An exposed β-strand offers backbone hydrogen bonds that almost any peptide could make, so a binder must earn its specificity from the side chains around it. On this target, a bacterial BppU N-terminal domain-containing protein, the site mixes strands and loops, with lysines and an arginine beside nonpolar groups. Every structure and outcome below is computed, and none comes from a measurement.

Target sequence: MKPAKTKLTIFQGATFRKRFTWYSPGGTQPIDLTGCTARMQVRLEIDDPAVLLDLTTENGGITLGGVAGTVDLLVSDTDTSHISWDTGVFDLEIKFANGDVVRMVYGPVVVSPEVTRSA

Starting minibinder, 89 residues: NLENYIRVKIVNVDGKYIFILRDEDGGSYTLYEIDKDGNAGIEFADTEEEAEEAFEEVLKKYPDVKVKEGDFYDYEAVFLYIEELLAAQ

Here is the predicted structure of the unmutated complex.
């Protein structure tokens, strides 16, 4: 299964929230994500060794909704206010309880700069 | 000339935009539901026929919706268009 393409827009200085819901074929039943973990990294380019954002179920950047099939991304306003880059690329991986890893979503990340800032 | 363009059919059902994107690398087809808050429902299809059937079922369920069609340079242009439509609501 190939991942779905999308685009993320982060407004610097604002809390970033995004929800994906994974549906089974037929569009009425969410995929059960119970027992899964997830990770999303942002880099300037695919082969760049530097990780610009690292969201996981373990660090609180991703919350999975179990039977609801939801994947909630969170970047705090404190973290978004310190973003120094304007574009990058991301992918989001789901690890199932059986050990299977699936790439769910990928694409560009764009950061909209704030004019008003504390630092 | 439609060279390098993506043709996409889009419907609005109860404030959600529903459309199919084809991965240009082939082999996967995704049906999206983008709601008024920009959240995405994603349905993966194994074949183009399955994705088209899913879209046709939406049309059968909502026979009065208008289908918009557009040619887009790439999938990012599709999402930009959807964002513009949502912002105008």
């Amino acid at each position: 299964m190939k991942p779905a393409k999308t685009k993320l827009t982060i407004f610097q200085g604002a809390t970033f929230r995004k929800r994906f819901t994974w549906y089974s074929p037929g569009g009425t039943q969410p995929i059960d994500l119970t027992g899964c973990t997830a990770r999303m990294q942002v880099r300037l380019e695919i082969d760049d060794p530097a990780v610009l954002l690292d969201l996981t179920t373990e660090n609180g950047g991703i919350t999975l909704g179990g039977v609801a099939g939801t994947v909630d991304l969170l970047v705090s306003d404190t973290d978004t206010s310190h973003i120094s880059w304007d574009t990058g690329v991301f992918d989001l991986e789901i690890k199932f309880a059986n050990g299977d890893v699936v790439r769910m979503v990928y694409g560009p990340v764009v950061v909209s700069p704030e004019v008003t800032r504390s630092a | 000339n439609l060279e390098n363009y993506i043709r996409v059919k889009i419907v609005n059902v109860d404030g959600k935009y529903i459309f199919i994107l084809r991965d240009e690398d082939g082999g996967s087809y995704t049906l999206y539901e983008i709601d008024k808050d920009g959240n995405a429902g994603i349905e993966f299809a194994d074949t183009e026929e399955e994705a088209e059937e899913a879209f046709e079922e939406v049309l059968k369920k909502y026979p009065d919706v208008k289908v918009k069609e557009g040619d887009f340079y790439d999938y990012e242009a599709v999402f930009l268009y959807i964002e513009e439509l949502l912002a105008a609501q």

The binder's strand 4 pairs with the target strand running from K18 to Y23. Its strand 3, the preceding loop and helix 2 face the target's N-terminal segment. This design is the current lead until a variant outranks it.

## Trial 1: Position 38

What happens with G to S at position 38, in binder strand 4?

The variant ranks far lower and is dropped. Glycine makes a backbone hydrogen bond to target K18, whereas the serine variant cannot be placed reliably on the target. Serine has the same backbone groups, so that contact does not explain the loss.

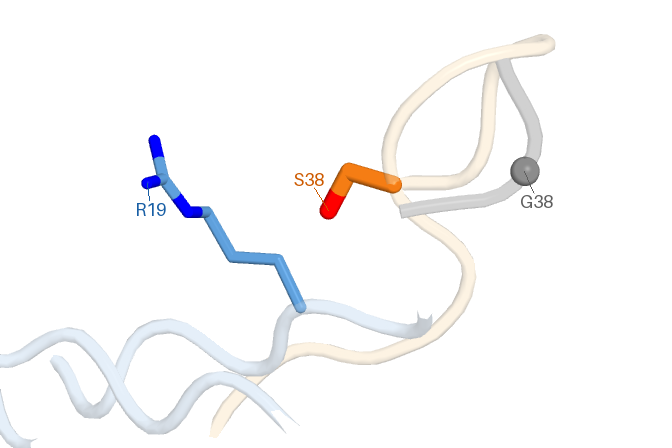
G to S at position 38 near target R19, overlaid on the earlier design's pose, with the old side chain gray, the new one orange and the target's residues blue. Only one of the repeated predictions is pictured each time, with dashes for its possible hydrogen bonds; only those that persist from model to model count as bonds in the text.

## Trial 2: Position 32

How does Y to E at position 32, in strand 3, fare?

Predicted affinity falls, so tyrosine stays. It rests against target A4 and hydrogen-bonds to the backbone of K5. With glutamate the binding mode is uncertain, perhaps because a carboxylate replaces neither the ring's surface nor its hydroxyl donor.

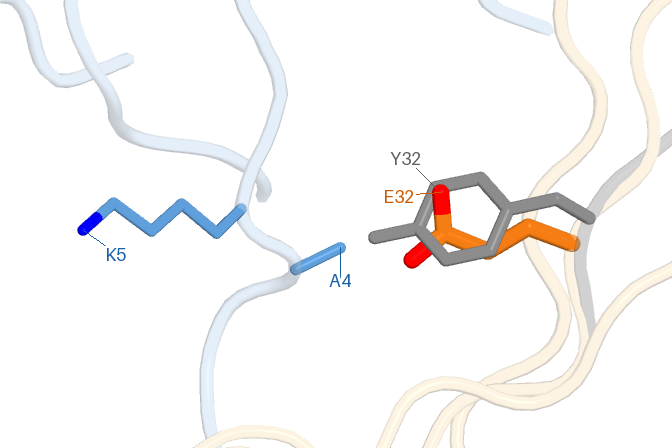
Y to E at position 32, with target A4 and K5.

## Trial 3: Position 40

What follows from A to I at position 40, in strand 4?

This variant ranks higher and becomes the current lead. Isoleucine keeps alanine's backbone hydrogen bonds with target R19 and T21 and its contact with F20, and also reaches K18. A β-branched residue suits a strand, and its extra carbons can cover the nonpolar stem of a lysine. That apparently outweighs two losses: binder N39's hydrogen bond to the target R19 backbone, and binder I42's contact with target F20.

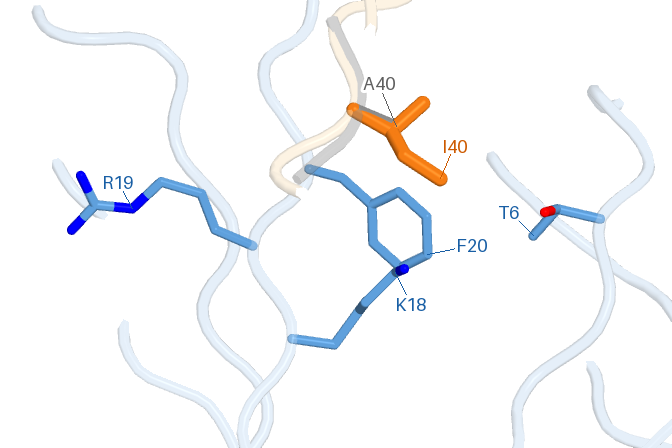
A to I at position 40, with target T6, K18, R19 and F20.

## Trial 4: Positions 28 and 38

What if S to D at position 28, in the loop, accompanies G to D at position 38?

The pair is predicted to be tolerated, ranking about level, and is not carried forward. Where serine grazed target K2, D28 lies against it and hydrogen-bonds to its backbone. Binder D38 keeps the backbone bond to target K18 and adds a salt bridge. The cost of desolvating charges may cancel these gains, or the mutations may offset each other. In this background, at least, position 38 need not be glycine.

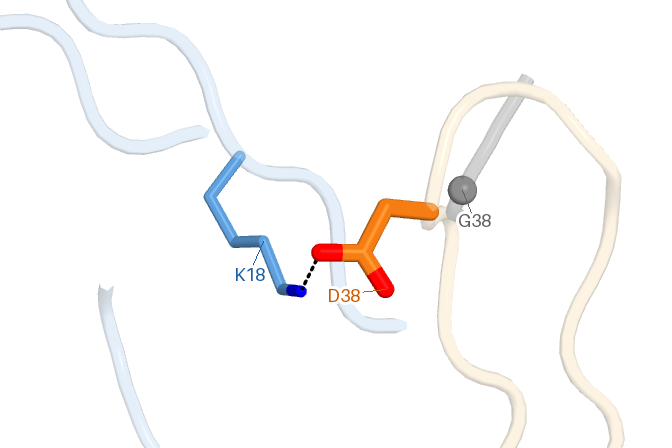
G to D at position 38, with target K18.

## Trial 5: Positions 28 and 75

How about S to E at position 28 with Y to E at position 75, in helix 2?

The combination is inferior by the score, and neither mutation is kept. E28 makes fuller contact with target K2 than serine did, but E75 hardly reaches target K5, against which tyrosine lay. Binder E24 also loses its salt bridge to K5. Poorer contact around that lysine is a plausible cause, though the mutations are not tested separately.

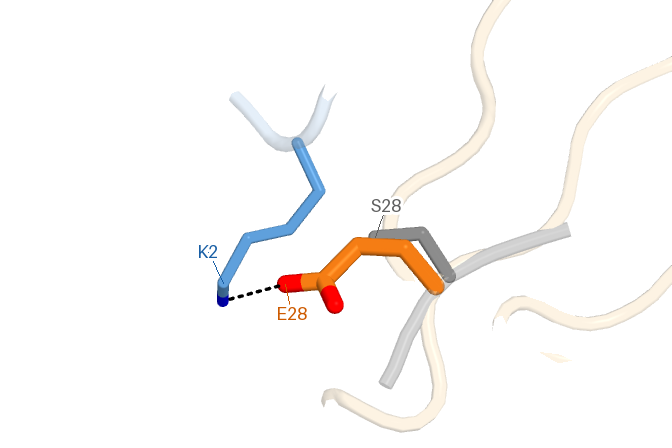
S to E at position 28, with target K2.

## Trial 6: Position 41

What does G to Y at position 41, in strand 4, do?

It is predicted to be severely damaging, and glycine remains. Glycine only brushes target T21 and Y23; tyrosine contacts both, and binder E76 gains a contact with target P108. These additions do not explain the drop, although so large a ring may strain the strand pairing.

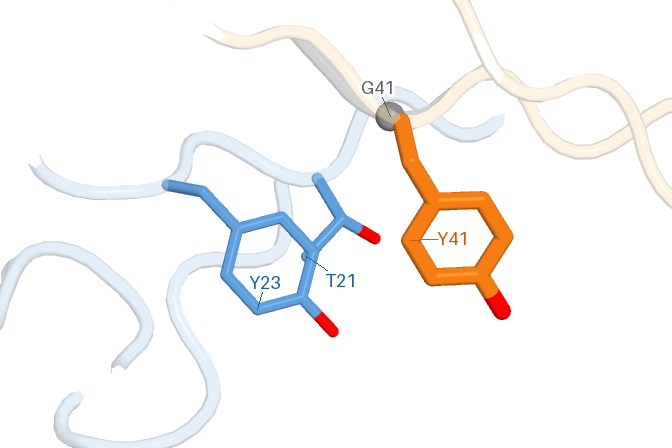
G to Y at position 41, with target T21 and Y23.

## Trial 7: Position 23

Where does D to N at position 23, in the binder's loop, leave the design?

Predicted affinity rises, and N23 joins the current lead. Both residues lie against target K2, but neighboring binder E24 now contacts target Y106 and hydrogen-bonds to it. Removing a charge while keeping the size may let this acidic loop settle more favorably.

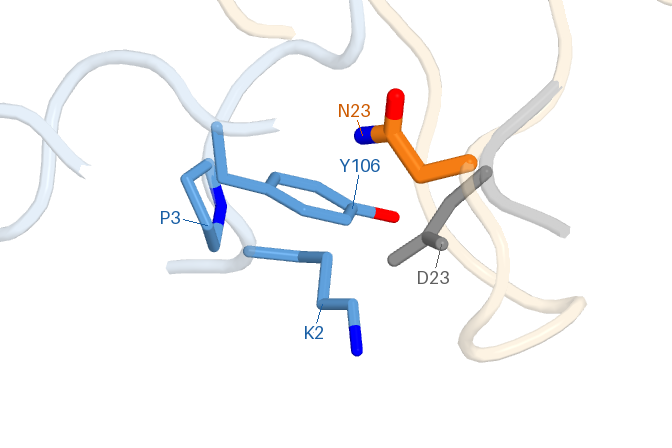
D to N at position 23, with target K2, P3 and Y106.

## Trial 8: Positions 42 and 45

What comes of I to L at position 42 together with A to Y at position 45, both in strand 4?

The pair is superior by the score, and both are carried forward. Leucine preserves isoleucine's contact with target A4 and its backbone bonds with T21 and Y23. Alanine had no consistent partner, whereas Y45 lies against target P25 and hydrogen-bonds to the target G26 backbone. Binder E43 gives up those same interactions and now rests on target G27, while binder F79 gains contact with target T6. Aromatic rings often sit well on proline, but neither mutation can be credited alone.

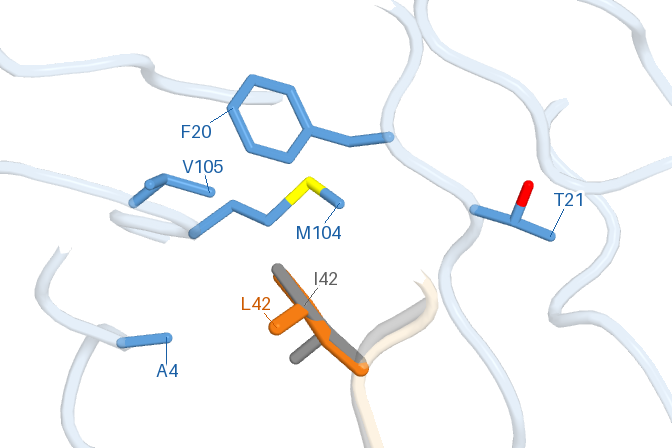
I to L at position 42, with target A4, F20, T21, M104 and V105.

## Trial 9: Position 41

How does G to T at position 41 compare with the current lead?

The ranking is essentially unchanged, so glycine stays. Like tyrosine, threonine turns glancing contacts with target T21 and Y23 into fuller ones. Its smaller, strand-friendly side chain seems to fit, without a net gain.

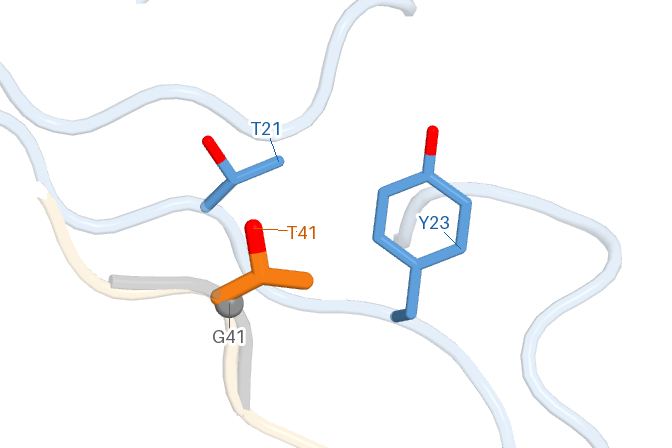
G to T at position 41, with target T21 and Y23.

## Trial 10: Position 43

What is the effect of E to A at position 43, in strand 4?

Predicted affinity falls sharply, and the mutation is discarded. Glutamate lies against target G27, while the alanine variant has no dependable placement. That modest contact hardly accounts for the loss; charge attraction to a basic site may contribute.

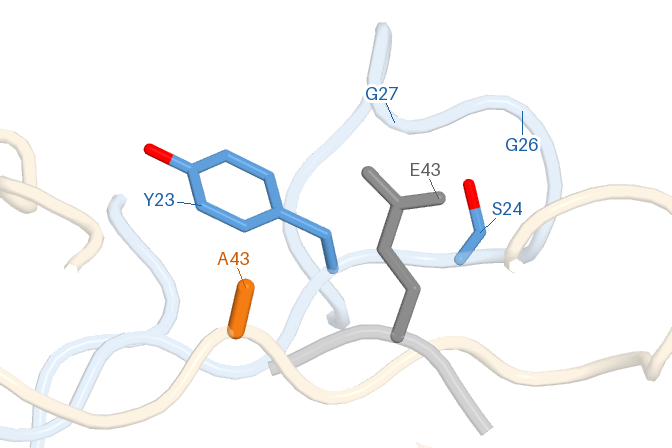
E to A at position 43, overlaid on the earlier pose, with target Y23, S24, G26 and G27.

## Trial 11: Positions 75 and 80

In helix 2, what results from Y to R at position 75 plus L to D at position 80?

The variant ranks about the same, leaving the current lead in place. Arginine preserves tyrosine's contact with target K5 and adds a hydrogen bond to its backbone, so its long side chain may stand in for the ring. Leucine only skimmed target K7, and D80 has no lasting contact. Binder S28 also gains contact with target K2.

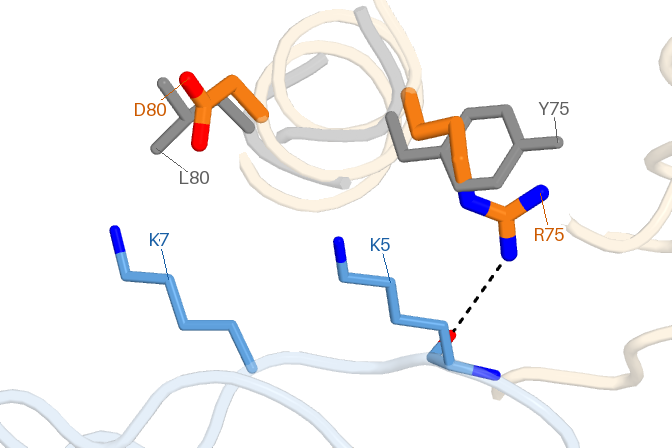
Y to R at position 75 and L to D at position 80, with target K5 and K7.

## Trial 12: Position 43

What about E to L at position 43?

It ranks far worse, and glutamate is retained. The complex in which E43 meets target G27 gives way to an uncertain arrangement. Since alanine and leucine both fare badly, bulk alone seems insufficient, and glutamate's charge or polarity probably matters.

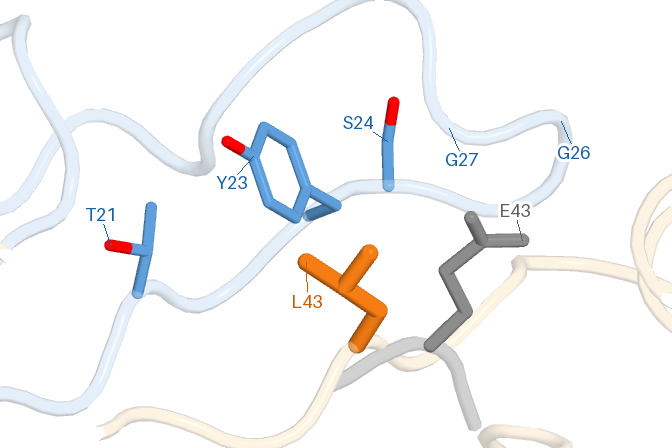
E to L at position 43, overlaid on the earlier pose, with target T21, Y23, S24, G26 and G27.

## Trial 13: Position 39

How does the design respond to N to F at position 39, in strand 4?

The mutation is predicted to be highly damaging and is left behind. Asparagine lies against target R19, but no trustworthy complex emerges with phenylalanine. Although aromatic rings can stack on arginine, this spot may prefer something smaller or more polar.

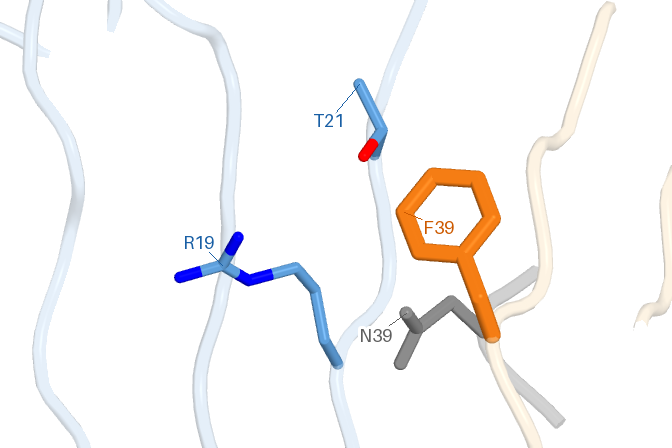
N to F at position 39, with target R19 and T21.

## Trial 14: Position 44

Further along strand 4, what does F to I at position 44 bring?

The variant ranks lower, so F44 stays. Phenylalanine contacts target M1, P3, A4, W22 and M104, of which isoleucine keeps only M1 and A4. Binder E24 also loses target Y106, and binder Y32 loses A4, although binder N23 gains a hydrogen bond to the P3 backbone. The broad ring appears to fill this nonpolar patch better than a short, branched chain.

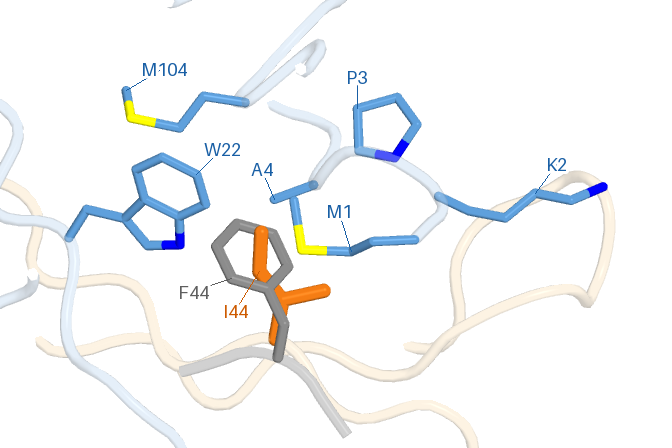
F to I at position 44, with target M1, K2, P3, A4, W22 and M104.

## Trial 15: Position 32

Where does Y to V at position 32 rank?

It ranks worse and is not adopted. Valine keeps neither tyrosine's contact with target A4 nor its bond to the K5 backbone. Binder L21 now meets A4, and binder G26 and S28 engage target K2, but binder D25 loses K2 and E24 loses target Y106. Taken with the glutamate result, this suggests that tyrosine's ring and hydroxyl suit the position.

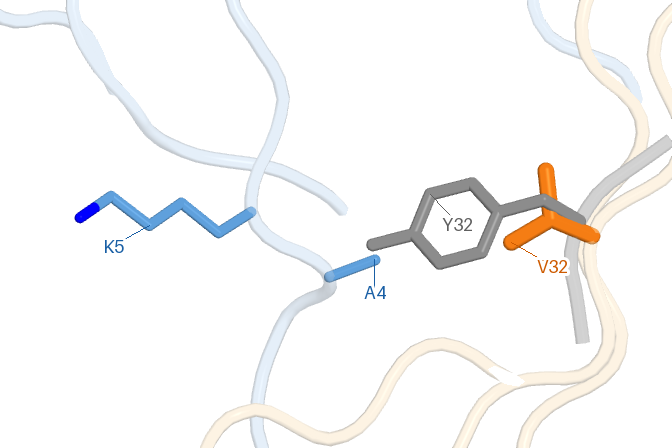
Y to V at position 32, with target A4 and K5.

## Trial 16: Position 80

What happens with L to F at position 80, in helix 2?

Predicted affinity falls steeply, and leucine remains. Its faint contact with target K7 does not explain why the variant lacks a reliable binding mode. Aspartate is tolerated here alongside R75, so the ring's bulk may be the difficulty.

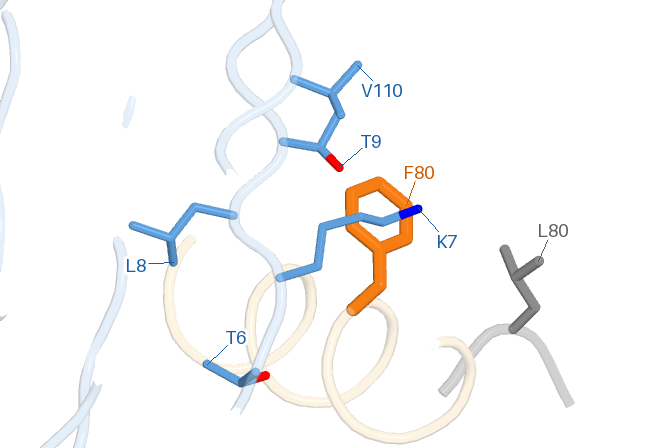
L to F at position 80, overlaid on the earlier pose, with target T6, K7, L8, T9 and V110.

## Trial 17: Position 23

How does N to W at position 23, in the loop, fare?

It is far inferior by the score, and the current lead stands. Asparagine sits against target K2, whereas the tryptophan variant's placement is unresolved. An indole may crowd a loop that accommodates both aspartate and asparagine.

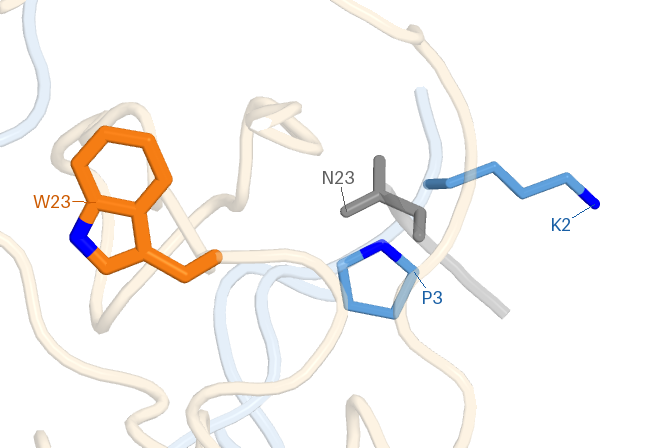
N to W at position 23, overlaid on the earlier pose, with target K2 and P3.

## What the target wants

The best design comes from trial 8 and ranks far higher than the start, with a confidently predicted interface. It carries N23, I40, L42 and Y45.

Final sequence: NLENYIRVKIVNVDGKYIFILRNEDGGSYTLYEIDKDGNIGLEFYDTEEEAEEAFEEVLKKYPDVKVKEGDFYDYEAVFLYIEELLAAQ

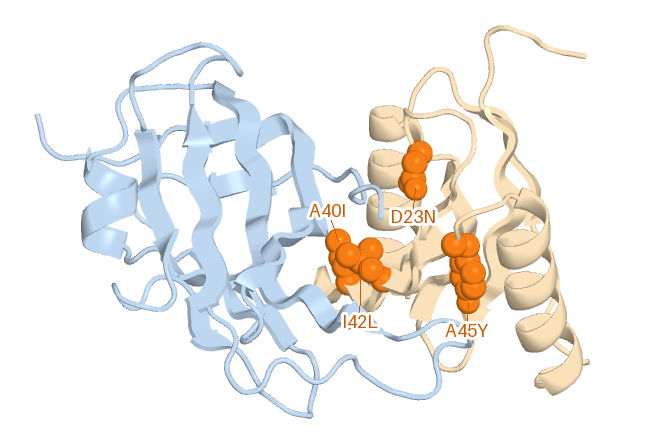
The final complex, with the target pale blue, the binder pale orange and side chains that differ from the start as orange spheres.

The predictions favor a binder strand paired with target R19, T21 and Y23 through positions 40 and 42, both bearing branched aliphatic side chains. Along that strand they favor polar N39, acidic E43 and an aromatic F44 against target W22 and M104. Binder Y45, tested only with L42, extends the interface to target P25.

Facing the target's N-terminal segment, they favor tyrosine at binder position 32, a compact neutral amide at 23, and tyrosine or possibly arginine at 75. Binder E24 and E76 supply modelled salt bridges to target K5 and K7.

They disfavor large aromatics at binder positions 23, 39, 41 and 80, serine at 38, alanine or leucine at 43, paired glutamates at 28 and 75, and loss of the rings at 32 and 44. Extra contacts or salt bridges do not by themselves ensure higher predicted affinity.